User: The target is a HEPN domain-containing protein from Alphaproteobacteria: MVAVADEYRLSASLLLRNGRPREPRSRAPFRMVAIHAVELYLNAFLLHSGHAAGQVRGLQHNLAARADLACEFGLSLRKRTREHLHAMARSREFLITRYVPSGTSLSEINRLQATLAEVAQKVSAAI

The starting antibody Fv is: VH: EVQLVESGGGLVQPKGSLKLSCAASGFTFNVNRMNWVRQAPGKGLEWVARIFSKQNDYATYYADSVKDRFTISRDDSQSMLYLQMNNLKTEDTAMYYCVRTSPKRRRGGGPTVDYYWGQGTLVTVSA VL: DIQMTQSTSSLSASLGDRVTISCRASQDVGFLLNWYQQKPDGTVKVLIYYISNLQSGVPSRFSGSGSGTDYSLTISNLEQEDIATYFCQQSLNSPPTFGGGTKLEIK

The predicted pose of the binder on its target:
């Protein structure tokens, strides 16, 4: 699971470099892939903690629920990262990035990069 | 034996303040996520606030109905949970419960999360 | 917010009966559905977590089932100590939310 998440994280880095700062739509591929990578890392941690695959799939795309469970079972995430994961779940950013991205409901690029980097590092170190 | 003992409830006038305490014993307090849940007379249960452990930078979350009026805090050295309630309203009248969640590993089974509730402290807000 | 509805607020049954308490969520809550028992003295305990898993020390006459938006708690062979109010609760979305409760009384 972590290996697949690593591939998505590497792909997100490439997509970010191909984005154009004054064209919001050019960053949409990065956002989609980065959010998915975060989900996959959290899934890997939940499976490592002993949760059944069916239970993890039953969380749908709820990053807040995933993060809360992961932290309950020992994952250490900083406050800003946890708050960001909750904000993305509340706004349903995973749906927005798939259909029609708008600037007012999307995460800042730097925030999303920081969240992905921390989740990747913390999950990889804990497994 | 696990114990959660709430105190600090009582009668208070609207716009007043009150601080609830929860004394915890019989477990390692500083690694647990803690919550306040309330029940208005004749009504159901309502989650009020949550605070994470130091591992997660003591991140806090509040119900919209109490946000900016209530503050959840903890003192890990004394195994105490607190709820500072300011600008109280009659709709804040309720029994307030201190609630711990604790992950557990079962022998030969999947993970579980134990929930332990205190006995509650009554807050009455009336003129 | 996810709304949790327990359409039956009060239920009367005889000792030894099999009773079922229903809970409906306003949307799919995955596996993050719990059941709590509140005794008449106000004490609250978790009975069932993750839809169907019994908390340690809970009698096997309690069981939970459901998926999607529809969940139920079943008590077989009702006993006097089962006089209580029963709440369902979701924790998939923040804030966690509870049903309105079903008060169980013995005839």
């Amino acid at each position: 699971m972590v290996a697949v998440a690593d591939e998505y994280r590497l792909s997100a880095s490439l997509l970010l470099r191909n984005g154009r700062p004054r064209e919001p739509r050019s960053r949409a591929p990065f956002r989609m892939v980065a959010i998915h990578a975060v989900e996959l890392y959290l899934n890997a941690f939940l499976l490592h903690s002993g949760h059944a695959a069916g239970q993890v799939r039953g969380l749908q795309h709820n990053l807040a629920a995933r993060a809360d469970l992961a932290c309950e079972f020992g994952l250490s995430l900083r406050k800003r990262t946890r708050e960001h994961l909750h904000a993305m779940a509340r706004s349903r950013e995973f749906l927005i990035t798939r259909y029609v991205p708008s600037g007012t409901s999307l995460s800042e690029i730097n925030r999303l990069q920081a969240t992905l980097a921390e989740v990747a590092q913390k999950v990889s170190a804990a497994i | 034996e696990v114990q959660l003992v709430e105190s600090g409830g009582g009668l208070v006038q609207p716009k007043g303040s009150l601080k609830l305490s929860c004394a915890a014993s019989g477990f390692t307090f500083n690694v647990n996520r803690m919550n306040w849940v309330r029940q208005a007379p004749g009504k159901g249960l309502e989650w009020v606030a949550r605070i994470f452990s130091k591992q997660n930078d003591y991140a806090t979350y509040y119900a919209d109905s109490v946000k900016d009026r209530f503050t959840i805090s903890r003192d890990d050295s004394q195994s105490m949970l607190y709820l500072q309630m300011n600008n109280l309203k009659t709709e804040d009248t309720a029994m307030y419960y201190c609630v711990r969640t604790s992950p557990k590993r079962r022998r030969g089974g999947g993970p579980t999360v134990d929930y332990y509730w205190g006995q509650g402290t009554l807050v009455t807000v009336s003129a | 917010d996810i709304q949790m509805t327990q359409s039956t607020s009060s239920l009367s049954a005889s000792l030894g009966d099999r009773v079922t308490i229903s809970c409906r969520a306003s949307q799919d809550v995955g596996f993050l559905l719990n059941w709590y028992q509140q005794k008449p003295d106000g004490t609250v305990k978790v009975l069932i977590y993750y839809i169907s898993n019994l908390q340690s020390g809970v009698p096997s006459r309690f069981s939970g089932s459901g998926s999607g938006t529809d969940y139920s708690l079943t008590i077989s062979n009702l006993e006097q100590e089962d006089i209580a109010t029963y709440f369902c609760q979701q924790s998939l979305n923040s804030p966690p939310t509870f049903g309105g409760g079903t008060k169980l009384e013995i005839k």

Reply: All structures and binding changes here come from a model's predictions of each variant's interface, not from measurement.

User: I number each chain sequentially, marking the antibody's heavy and light chains H: and L: and leaving target residues unprefixed. Following H:N56->R/L:L92->F, how does binding compare with the start?

Reply: It is predicted to be far worse, so the start remains the working design. H:N56 in CDR-H2 rests against C71 and R82 and hydrogen-bonds to the L77 backbone, while L:L92 in CDR-L3 lies against L59 and N62. The variant cannot be placed reliably, perhaps because one or both larger side chains lack room.

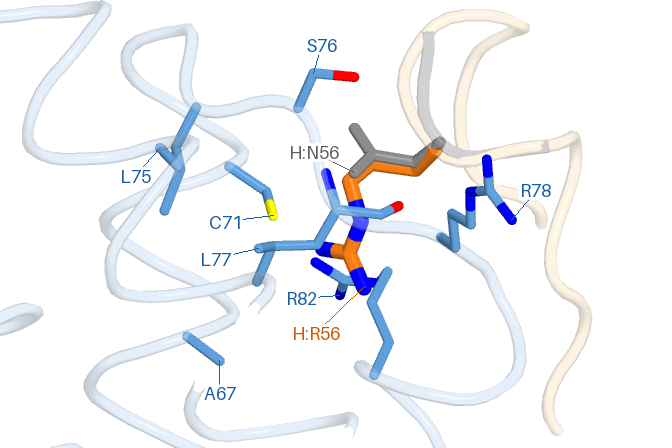
H:N56->R is overlaid on the earlier pose near C71, L77 and R82, with the old side chain gray, the new one orange and target residues blue. In every panel, a dashed line is a polar contact in that particular model; the text counts only contacts that most of the models share.

User: Does H:R50->K/L:D28->E favour or disfavour binding?

Reply: It does neither in the prediction, and the working design stays. In CDR-L1, L:E28 keeps the aspartate's hydrogen bond to Q60. In CDR-H2, H:R50 only grazes D68, so little seems lost when lysine makes no lasting contact.

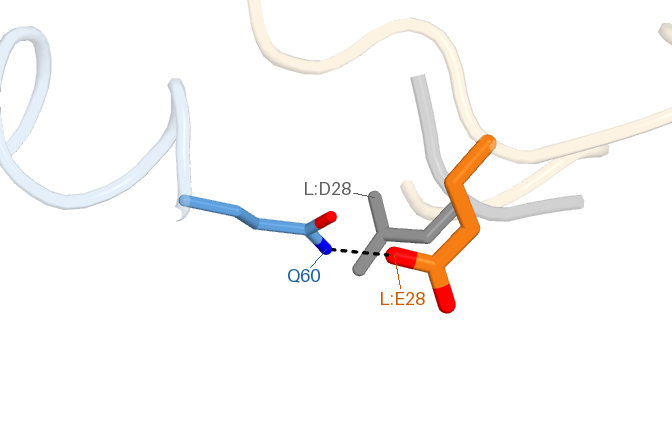
L:D28->E is shown beside target Q60.

User: Would you expect H:R33->I/L:D28->E to loosen the binder's hold?

Reply: No, the predicted hold tightens, and this becomes the working design. In CDR-H1, H:R33 gives up its salt bridge to E72, but isoleucine packs against that glutamate and H:R50 takes over the bridge. H:F52 also gains contact with C71, and L:L32 with L69, while L:E28 only brushes Q60 and L:L92 loses some contacts. Giving E72 both a nonpolar neighbour and a charged partner may explain the gain, though neither mutation is tested alone.

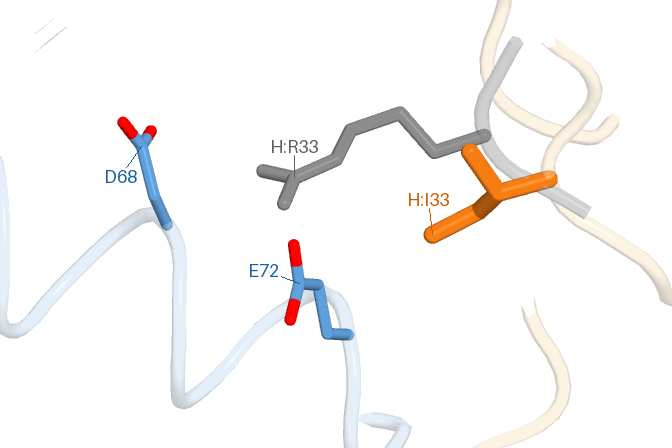
H:R33->I is shown with target D68 and E72.

User: Should H:P111->F/L:Y50->F bind worse than the working design?

Reply: Yes, far worse by prediction, so it is dropped. H:P111 in CDR-H3 nestles against G50, H51 and F73, and L:Y50 in CDR-L2 both touches and hydrogen-bonds to H51. No dependable pose emerges for the variant. Phenylalanine may be too bulky at the first site and lacks the hydroxyl at the second.

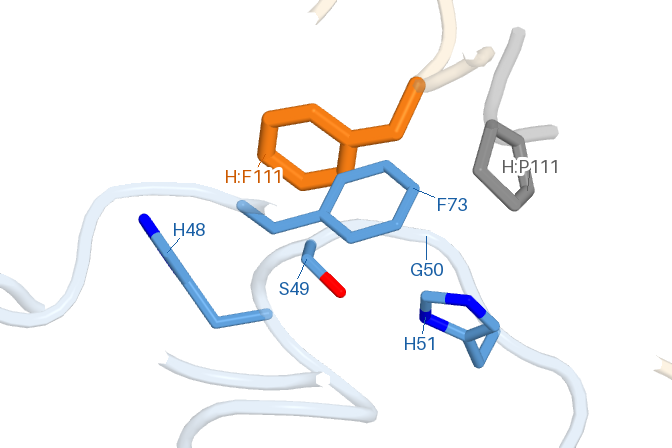
H:P111->F is overlaid on the earlier pose near target G50, H51 and F73.

User: What's the likely effect of H:D57->Q/H:G110->N?

Reply: A loss in predicted binding, so neither is kept. Position H:57 in CDR-H2 skims R78 and K79 either way, while H:110 in CDR-H3 trades a faint touch on G50 for others on A52 and Q55. The clearer losses are elsewhere: L:Y50 leaves H51 and L:L32 leaves L69. Replacing a flexible glycine might shift the loop and its neighbours, but the mutated residues' own contacts explain little.

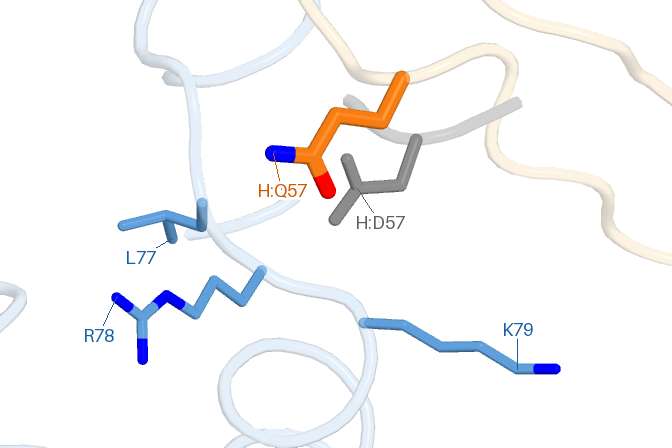
H:D57->Q is shown with target L77, R78 and K79.

User: After H:P111->F/L:L32->Y, how does the binder compare with the working design?

Reply: Its computed binding is far worse, and it is set aside. Large aromatic rings replace the proline against G50, H51 and F73 and the CDR-L1 leucine against L69, and the new contacts are too uncertain to describe. Both steps containing H:P111->F fare badly, which suggests crowding there, although each carries a second mutation.

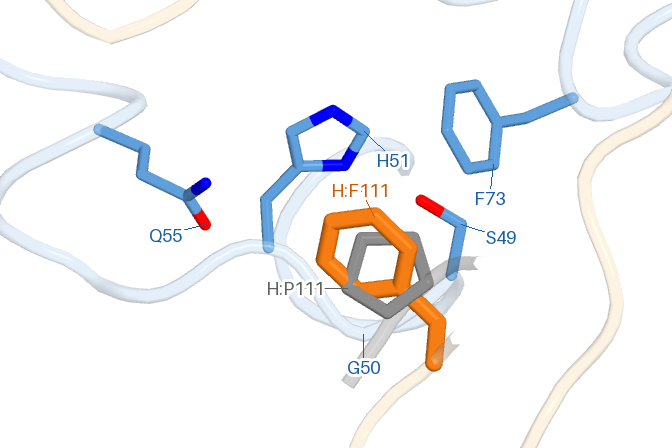
H:P111->F is shown among target G50, H51, Q55 and F73.

User: Comment on whether L:F31->M/L:N93->D favours or disfavours binding.

Reply: It strongly disfavours modelled binding, so the working design stands. L:F31 in CDR-L1 spans H51, Q55, L59 and L69, and L:N93 in CDR-L3 hydrogen-bonds to N62. The variant has no trustworthy placement. Flexible methionine may cover that patch less well than a flat ring, and aspartate cannot donate a side-chain hydrogen bond as asparagine can.

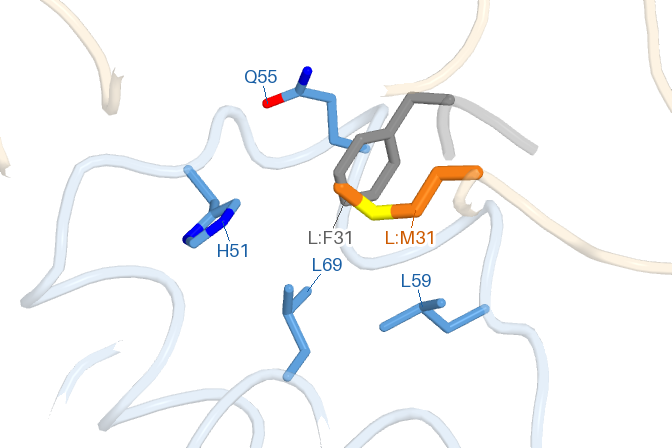
L:F31->M is shown with target H51, Q55, L59 and L69.

User: Would H:F52->R/L:L32->A loosen the hold?

Reply: Yes, it is expected to loosen greatly, and the pair is discarded. The binder adopts a different pose. Where H:F52 in CDR-H2 sits on C71, arginine instead meets G74 and hydrogen-bonds to the E72 backbone. L:A32 loses the leucine's contact with L69 and scarcely reaches D68. Removing this hydrophobic packing plausibly undermines the original arrangement.

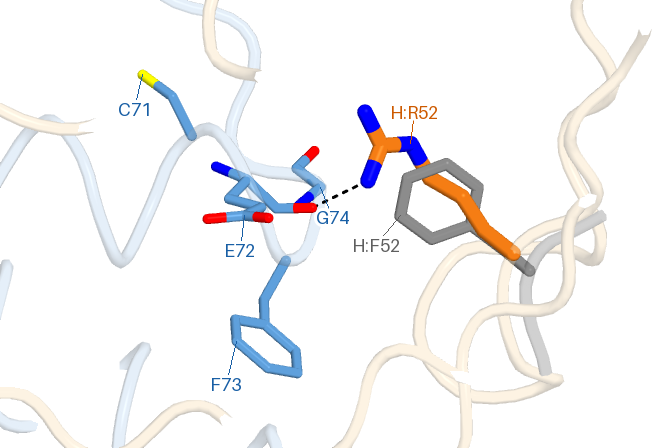
H:F52->R is shown near target C71, E72 and G74, with the old binder overlaid on the new pose.

User: Should the H:N30->S/H:R105->P variant bind worse?

Reply: No, it is predicted to bind about the same, and it is not carried forward. Position H:30 in CDR-H1 makes no consistent contact either way. In CDR-H3, proline loses the hydrogen bond from H:R105 to H48 but keeps S49 and adds F73, while H:R106 gains a backbone-to-backbone hydrogen bond with S49. These exchanges may cancel out.

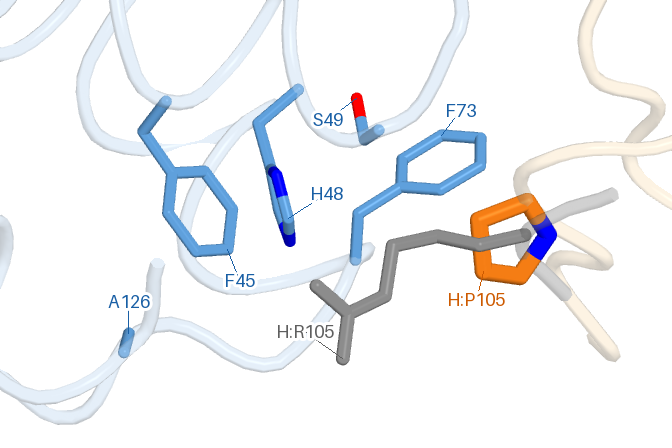
H:R105->P is shown with target H48, S49 and F73.

User: What is H:A59->V/L:G30->A likely to do?

Reply: It gives a large predicted gain in binding and becomes the working design. H:A59 in CDR-H2 hardly reaches R82, whereas valine packs against K79 and R82, probably using the nonpolar stretches of those long side chains. H:F52 also gains R82, though L:L32 loses L69. In CDR-L1, L:A30 lightly touches G58 and L59, where glycine has no stable contact. The contacts point toward valine, but alanine could also help by stiffening its loop.

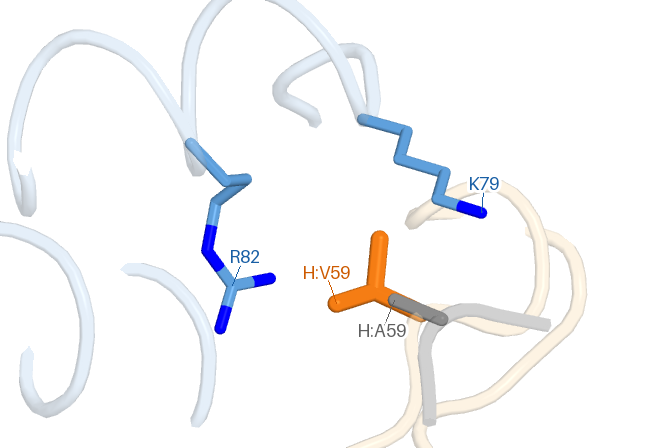
H:A59->V is shown beside target K79 and R82.

User: Following H:F52->M/H:P111->T, how does binding compare?

Reply: It is modelled as worse, so the working design is unchanged. H:F52 now covers C71, E72 and R82, of which methionine retains only C71. Threonine preserves the proline's contacts with G50, H51 and F73, but nearby H:V113 loses F73. Either reduction in packing could be responsible.

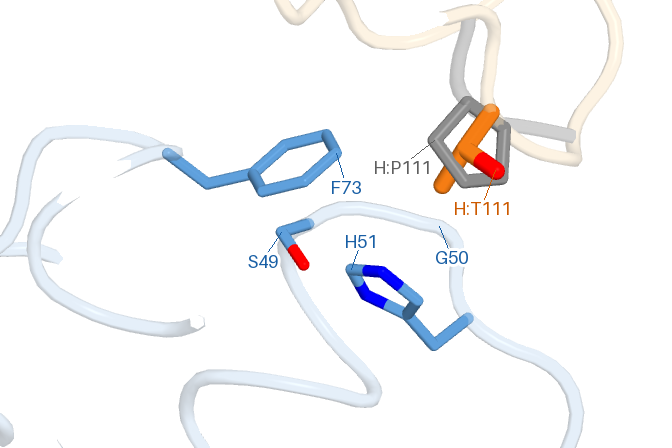
H:P111->T is shown with target G50, H51 and F73.

User: Is H:D57->P/L:Y50->H favourable or unfavourable for binding?

Reply: It is predicted to be very unfavourable and is not kept. In the working design, H:D57 hydrogen-bonds to the K79 backbone, whereas proline merely brushes L77. Histidine at L:50 loses both the tyrosine's packing and its hydrogen bond with H51. H:Q55 also slips off G74, and H:N56 off C71 and R82, suggesting that proline may distort CDR-H2.

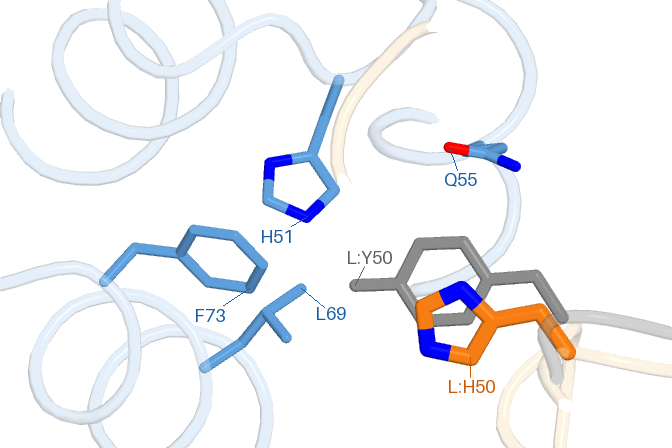
L:Y50->H is shown with target H51, Q55, L69 and F73.

User: Do you expect H:Q55->N/H:R105->Q to weaken the hold?

Reply: Yes, the computed hold weakens, and the working design stays. In CDR-H2, the shorter asparagine keeps the hydrogen bonds to G74 and S76 but no longer packs against them. H:Q105 loses the arginine's bond to the H48 backbone and only skims H48, S49 and G50. H:V59 loses R82 as well, so the cost may be spread over several sites.

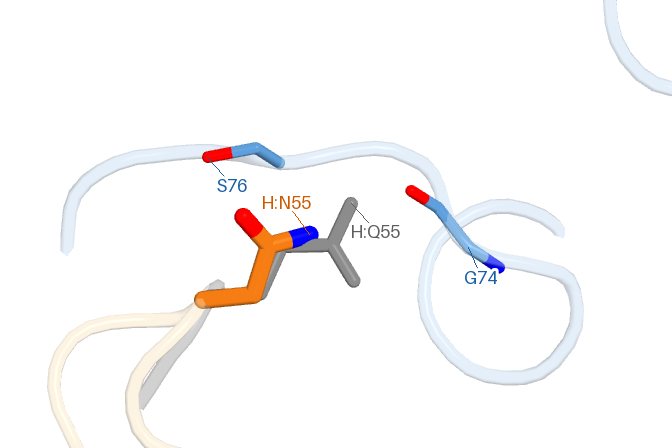
H:Q55->N is shown beside target G74 and S76.

User: Should H:Q55->K/L:S94->Y bind worse than the working design?

Reply: No, predicted binding is about the same, and neither is adopted. Lysine keeps the hydrogen bonds to G74 and S76 and the packing against G74, though not against S76. In CDR-L3, tyrosine reaches D68 where serine makes no regular contact, while H:N56 loses C71. Gains and losses appear to balance.

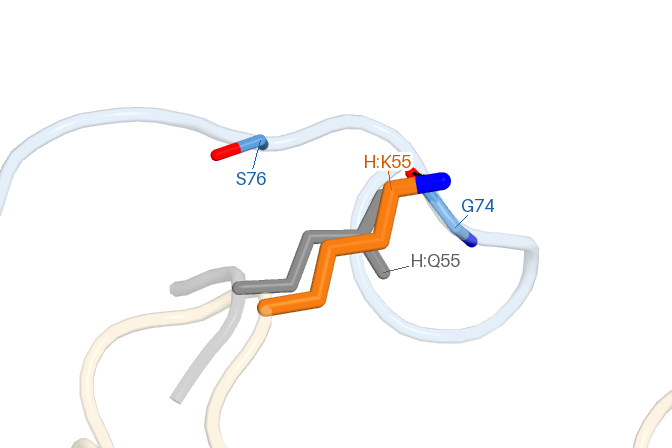
H:Q55->K is shown beside target G74 and S76.

User: Which design is best overall?

Reply: The one carrying H:R33->I/H:A59->V/L:D28->E/L:G30->A, which has a confidently modelled interface and is predicted to bind far better than the start: VH: EVQLVESGGGLVQPKGSLKLSCAASGFTFNVNIMNWVRQAPGKGLEWVARIFSKQNDYVTYYADSVKDRFTISRDDSQSMLYLQMNNLKTEDTAMYYCVRTSPKRRRGGGPTVDYYWGQGTLVTVSA VL: DIQMTQSTSSLSASLGDRVTISCRASQEVAFLLNWYQQKPDGTVKVLIYYISNLQSGVPSRFSGSGSGTDYSLTISNLEQEDIATYFCQQSLNSPPTFGGGTKLEIK

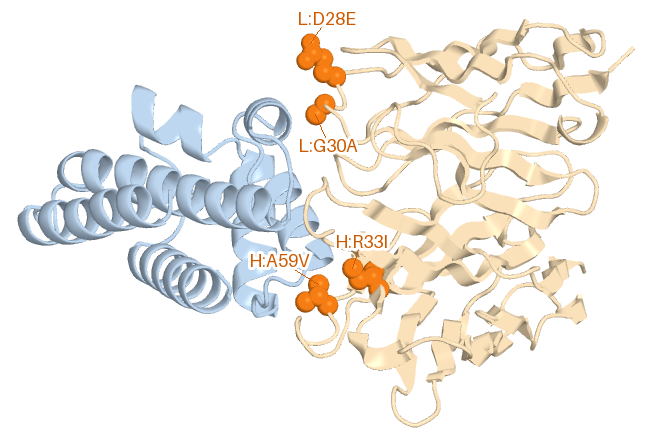
The whole final complex shows the target in pale blue and the binder in pale orange, with side chains that differ from the start as orange spheres.

User: What does this target want from a binder?

Reply: The predictions favour nonpolar packing beside well-placed polar contacts, though paired mutations leave each position's share uncertain. E72 is suited by isoleucine at H:33 with arginine at H:50 for the salt bridge. The surface formed by C71, K79 and R82 takes an aromatic ring at H:52 and a small branched side chain at H:59. Polar H:Q55, H:N56 and H:D57 hydrogen-bond along the loop from G74 toward K79, and framework H:Y61 bonds to D68, R82 and H86.

Around H51 and F73, the predictions favour compact H:P111, supported by H:P103 and H:V113, with aromatic L:F31 and L:Y50 alongside. H:R105 reaches H48, and L:N93 offers N62 a neutral amide.

They argue against bulk at H:56 or H:111, replacing the rings at H:52 or L:31, removing the L:Y50 hydroxyl, shortening H:Q55, and putting proline at H:57.